The target is a globin from a true limpet (Patellogastropoda), and the binder is a helical miniprotein of 67 residues.

Target sequence: MACAITGLTAAEKSLVAEAWKNISPKKKDYGVELFMSLFTAHPDALDHFKNFPSKNLDEIKNTADMRAHAAAVMYALDSLVDNLEDPECMVGLIRKIARNHKSRGIGKSRFEQLRGIFGNFLDTSLGGKSNATTKGAWDKFLHFTNNQIETMQA

Starting binder: YIDVINDFYRLAKRRYKEQKKKGNDKDAKKALKLAKALMKLFDDVDDDTIDDDDVRNALKAIALFLF

Predicted complex (target, then binder):
Amino acid sequence: MACAITGLTAAEKSLVAEAWKNISPKKKDYGVELFMSLFTAHPDALDHFKNFPSKNLDEIKNTADMRAHAAAVMYALDSLVDNLEDPECMVGLIRKIARNHKSRGIGKSRFEQLRGIFGNFLDTSLGGKSNATTKGAWDKFLHFTNNQIETMQA
Amino acid sequence: YIDVINDFYRLAKRRYKEQKKKGNDKDAKKALKLAKALMKLFDDVDDDTIDDDDVRNALKAIALFLF
């Protein structure tokens, strides 16, 4: 049965959590990969990051600033994944993310850009453990999250 | 954990300066609170007086405001 709040089935929640177990031990490295994928597909997303030394991804990817942002996003995702079975708590966590980003002018469209590249990120980070059902579960999870962000920023 | 704490502290201090310049005193105070919490977390990790689960939970909570 699907969760009334998130719409994820038990199988989908398990797929999200299991994929995350393979990623979360290397949060900084995978977080850097996630951002590099985002910036490659959507270079104007760099406009939200004033402290990078340039717009050149090769110059950015090994900086302390990139590591800090990578760690922050990955620990935030860790919070959400840890609460797949407590969706009311998860919604409260999403609200904090939404408020934080609204003040910086970052809305649903940027979160949808991240969602759009996430499947490729899973292929890269999980390798042979990536598959269509795992990517589909993550896409559904991020779809829910981004809809909540839009609602809370309105 | 020490590396992540230092990284988050850097982000919190920058958030403070940015919000202070904008006149967003509430958000600036929040960022300052986060910076202070990170200093205490650093001390607790350095003193080995906090277990790994509590460190991880603290970092997860702080990341929601720094991401």

The site is almost entirely helical. Its middle is largely nonpolar, including target A68, A71, A72, V73, Y75, A76 and I97, with charged K28, D65, D78, D82, K96 and R104 around it. The binder meets it with helix 1, helix 3 and its terminal residue. Every structure and outcome here is computed rather than measured.

## Variant 1

Problem: How does the starting binder fare with D to E at position 3, F to K at 8 and A to H at 61?

Solution: The calculation strongly disfavors this variant and finds no reliable pose. Binder F8 had rested on target A71, A72 and Y75, so burying a charge there is a likely cause. The other two positions only grazed the target.

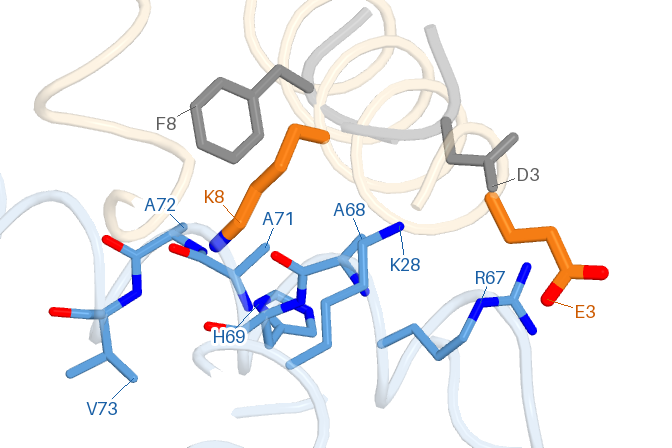
F to K at position 8 and D to E at 3, overlaid on the earlier pose, with old side chains gray, new ones orange and target residues, including K28, A71 and A72, blue. Here and below, any dashes link polar atoms that lie close in one sampled model; some don't hold up in repeat predictions, and the text doesn't count them.

## Variant 2

Problem: What about K to L at position 22 and K to Q at 60?

Solution: The pair is favored and becomes the running best. Binder Q60 replaces a salt bridge to target D82 with hydrogen bonds to both D78 and D82, which may suit this acidic patch better. Binder L22 makes no lasting target contact, though it could contribute indirectly.

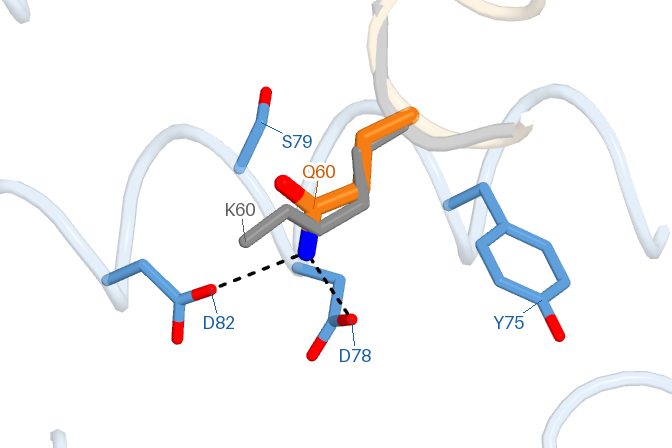
K to Q at position 60, beside target D78, S79 and D82.

## Variant 3

Problem: What follows from L to M at position 11 and L to V at 59?

Solution: The variant is strongly disfavored. Binder M11 still meets target A68 and H69, and binder V59 still meets target Y75. However, binder F8 loses target Y75 and binder L64 loses target K96, suggesting that altered shapes disturb the wider packing.

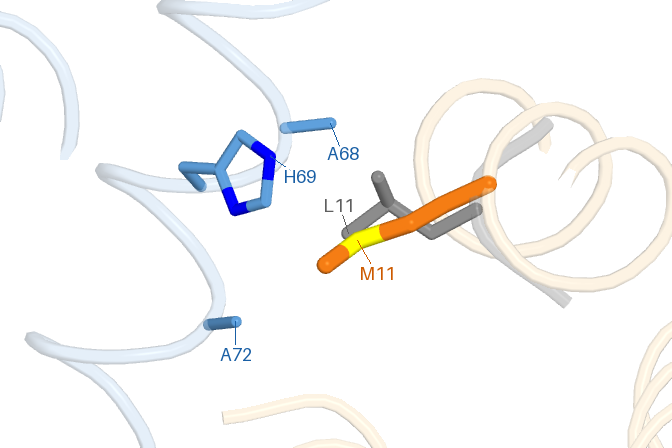
L to M at position 11, with target A68, H69 and A72.

## Variant 4

Problem: How do Y to F at position 1, R to K at 14 and F to D at 65 fare?

Solution: The calculation is about indifferent, so the running best stays. Binder K14 keeps the salt bridge to target D65 but loses target N51. Binder positions 1 and 65 only skim the target, before and after.

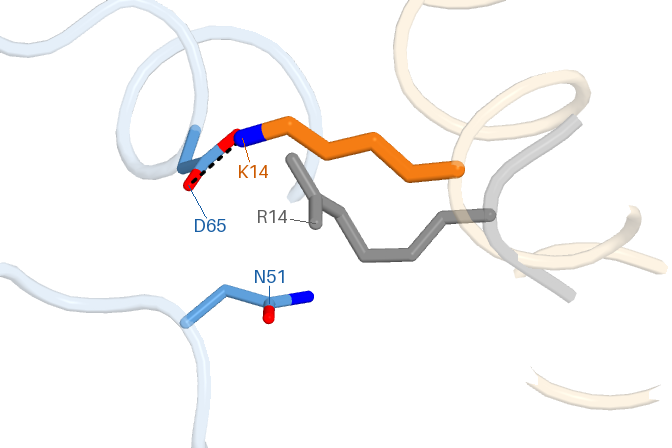
R to K at position 14, near target N51 and D65.

## Variant 5

Problem: What if Y to F at position 1 and R to K at 14 come with D to E at 53?

Solution: This combination is favored and carried forward. Binder K14 pairs with target D65 and lies against N51, without arginine's hydrogen bond. Binder F1 only brushes target Y75, and binder E53 has no steady partner, so the contacts do not explain the gain.

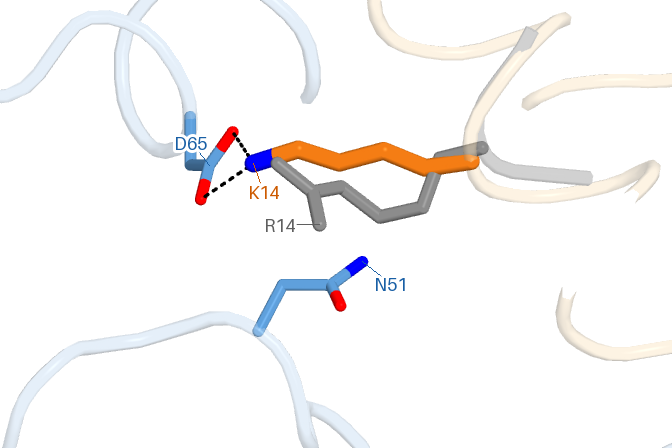
R to K at position 14, with target N51 and D65.

## Variant 6

Problem: What comes of D to E at position 7, Q to R at 60 and F to H at 67?

Solution: They are heavily disfavored, leaving no dependable pose. Binder F67 had filled a pocket of target A72, V73, A76, I97, H101 and F111, which polar histidine probably suits poorly. The other mutations may upset links to target R67, D78 and D82.

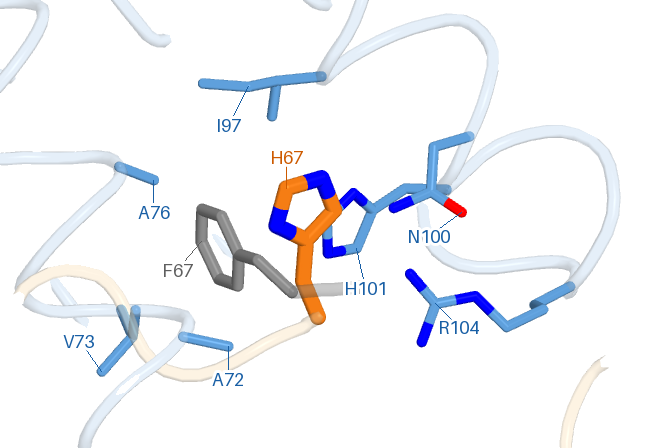
F to H at position 67, overlaid on the earlier pose among target V73, I97 and H101.

## Variant 7

Problem: How about L to V at positions 11 and 64, with F to L at 67?

Solution: The calculation disfavors them. Binder V11 loses target H69, binder V64 loses target A76, L93 and I97, and binder L67 retains packing only with target A72 and V73. These smaller side chains apparently lack the reach.

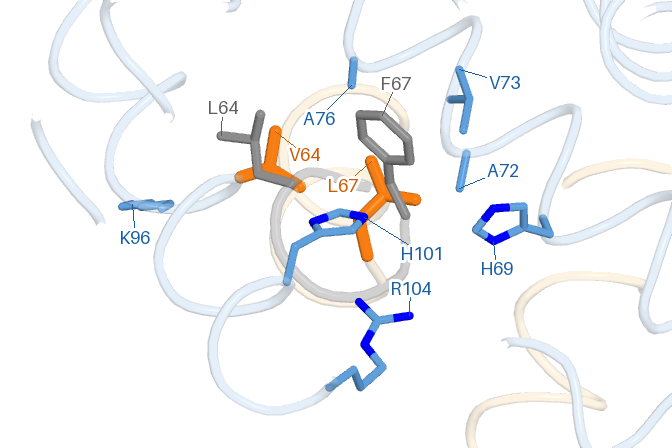
F to L at position 67 and L to V at 64, with target A72, V73 and K96.

## Variant 8

Problem: What do L to N at position 11 and L to V at 59 do?

Solution: They are strongly disfavored, and the binder cannot be placed with confidence. Its two leucines had covered target A68, H69 and Y75. A polar amide and a shorter valine probably cover that surface less well.

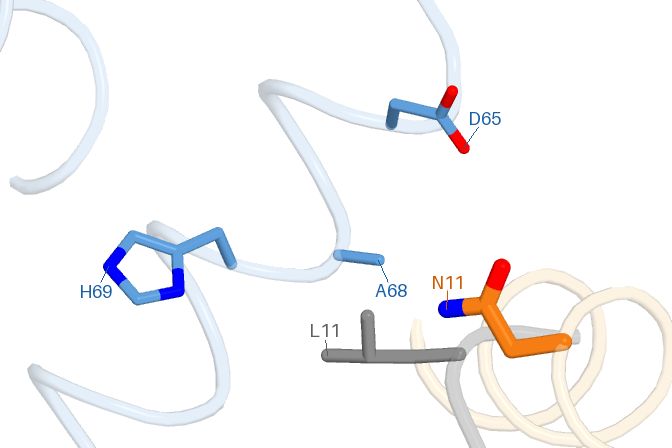
L to N at position 11, near target D65, A68 and H69.

## Variant 9

Problem: Where do F to Y at position 8, A to N at 63 and F to M at 65 lead?

Solution: The result is heavily disfavored, with no trustworthy pose. Binder F8 and A63 had both faced the target's central alanines. An added hydroxyl or amide may crowd them, though neither mutation is tested alone.

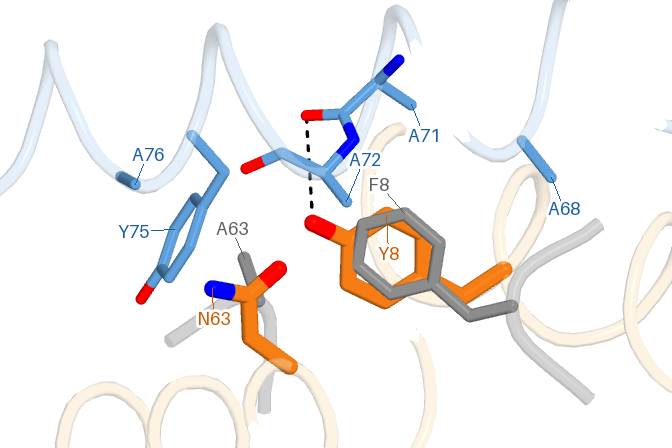
A to N at position 63 and F to Y at 8, facing target A71, A72, Y75 and A76.

## Variant 10

Problem: What happens with D to I at position 27 and R to H at 56?

Solution: The pair is disfavored. Binder H56 touches target Y75 and hydrogen bonds to D78, but gives up arginine's salt bridges to target D78 and D82, the likely cost. Binder position 27, in helix 2, stays peripheral.

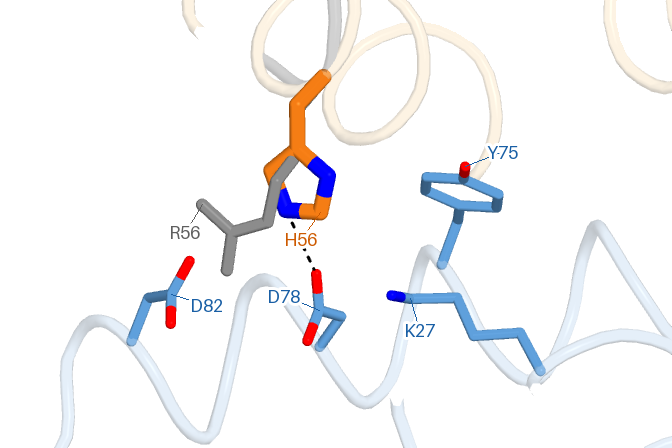
R to H at position 56, with target Y75, D78 and D82.

## Variant 11

Problem: How do F to E at position 65, L to F at 66 and F to Q at 67 fare?

Solution: The calculation disfavors this new tail. Binder E65 gains a salt bridge to target K96, and binder F66 makes little contact. Binder Q67 hydrogen bonds to the backbone of target A72 but loses target V73 and F111, and that lost packing plausibly outweighs the polar gains.

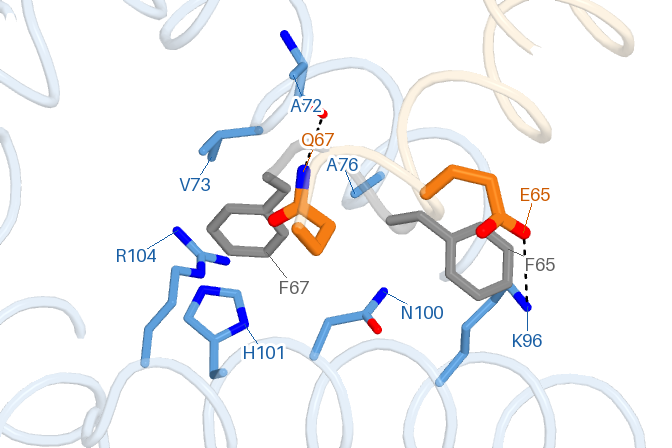
F to Q at position 67 and F to E at 65, with target A72, V73 and K96.

## Variant 12

Problem: What about V to W at position 4, L to Y at 59 and Q to N at 60?

Solution: They are strongly disfavored, and no convincing pose emerges. Binder V4 and L59 had both leaned on target Y75, where two larger rings may not fit. The shorter binder N60 may also miss target D78 and D82.

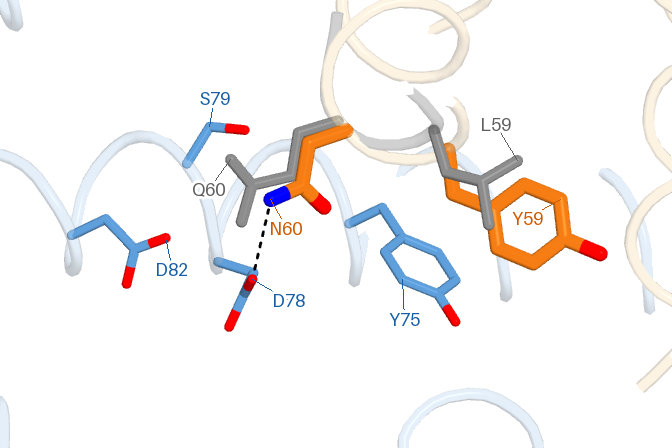
Q to N at position 60 and L to Y at 59, beside target Y75, D78 and D82.

## Variant 13

Problem: What results from F to H at position 8, L to V at 59 and F to R at 65?

Solution: The calculation heavily disfavors the set and leaves the pose uncertain. Polar histidine facing target A71 and A72, and shorter valine facing target Y75, are both plausible causes. Binder R65 could also repel target K96.

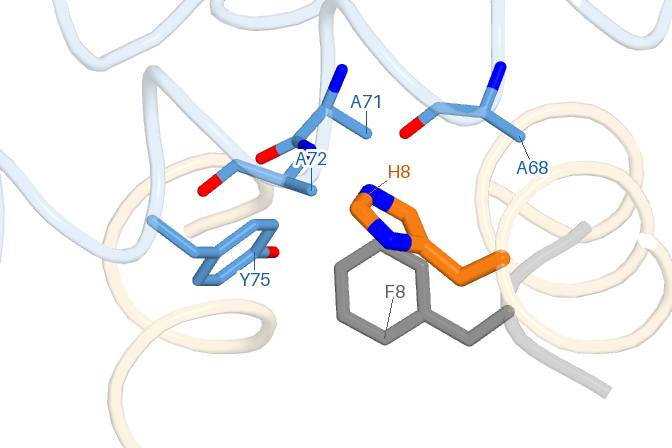
F to H at position 8, overlaid on the earlier pose by target A71, A72 and Y75.

## Variant 14

Problem: How does the binder take F to M at position 1 and L to E at 59?

Solution: This variant is strongly disfavored. Binder E59 hydrogen bonds to target Y75, but binder Q60 loses its hydrogen bond to target D78, and binder M1 has no stable contact. A carboxylate probably sits badly so near the target's acidic patch.

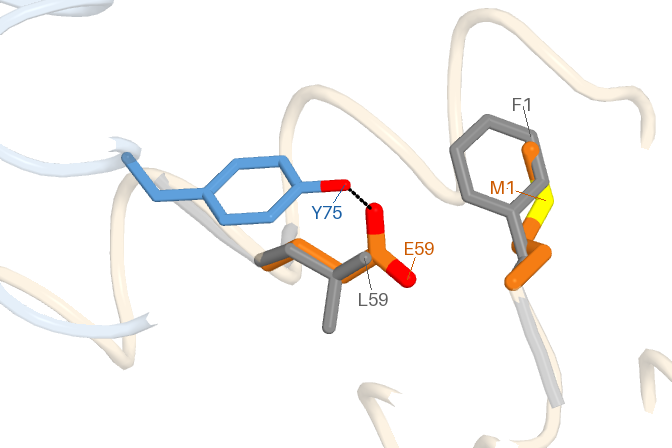
L to E at position 59 and F to M at 1, with target Y75.

## Variant 15

Problem: What follows from F to L at position 8 and N to K at 57?

Solution: The calculation favors the pair, making it the running best. Binder L8 keeps the nonpolar packing on target A71 and A72, so a ring seems unnecessary. Binder K57 newly grazes target D82 and may add some attraction, but either mutation could account for the gain.

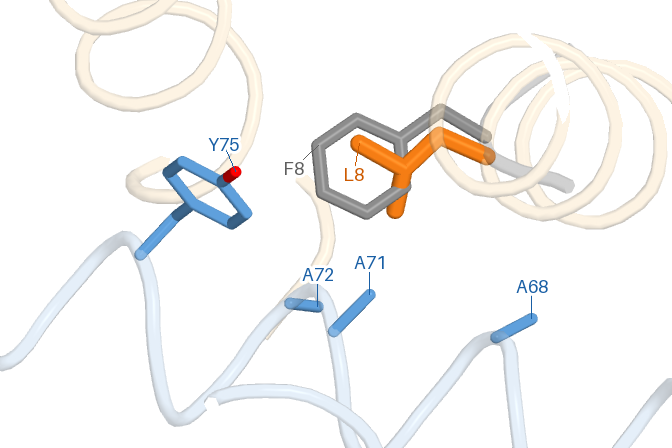
F to L at position 8, by target A71, A72 and Y75.

## Variant 16

Problem: What comes of V to A at position 4, D to G at 48 and F to D at 65?

Solution: They are strongly disfavored. Binder A4 no longer reaches target K28, and binder L64 and D65 lose their packing against target K96, which may explain the drop. Binder position 48, in a loop, has no steady target contact.

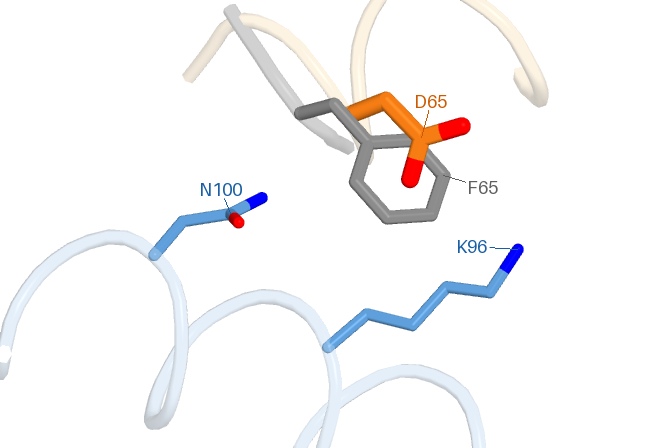
F to D at position 65, near target K96 and N100.

## Variant 17

Problem: What if V to A at position 4 and F to D at 65 come with D to E at 3?

Solution: The calculation strongly disfavors this too. Binder E3 gains a salt bridge to target K28 as binder D7 loses its own, and the same packing disappears. Since binder D65 is tolerated in variant 4, suspicion leans toward binder A4, though no variant isolates it.

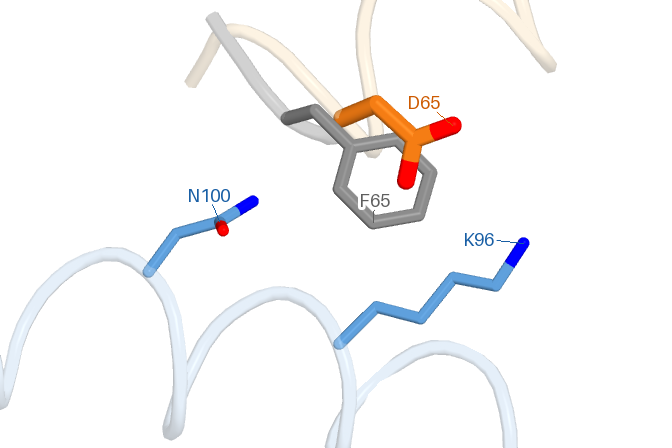
F to D at position 65, with target K96 and N100.

## What the target wants

The overall best is variant 15, strongly favored over the start and with a confidently predicted interface. It carries the new binder residues F1, L8, K14, L22, E53, K57 and Q60.

Final binder: FIDVINDLYRLAKKRYKEQKKLGNDKDAKKALKLAKALMKLFDDVDDDTIDDEDVRKALQAIALFLF

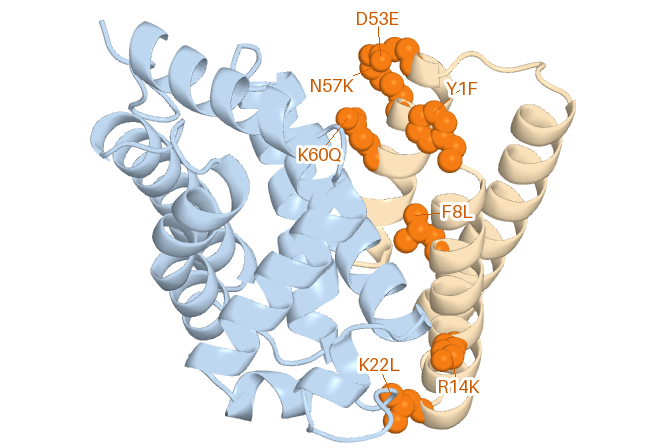
The final complex, with the target pale blue, the binder pale orange and side chains that differ from the start as orange spheres.

The predictions favor a closely fitted nonpolar core. Binder F67 fills the pocket by target V73, I97 and F111, while binder L64 reaches target L93 and I97. Binder L8, L11 and the small A63 cover the target's alanine-rich helix, and binder V4 and L59 rest on target Y75.

At the rim, they favor complementary polar groups: binder D7 by target K28 and R67, a positive residue at binder position 14 by target D65, and binder R56 and Q60 by target D78 and D82.

Because the mutations come in groups, individual lessons remain inferences. Still, the predictions argue against polar side chains at binder positions 8, 11, 59, 63 and 67, shorter ones at 4, 11, 59, 64 and 67, and large rings crowded around target Y75. They favor keeping nonpolar packing over trading it for a new salt bridge or hydrogen bond.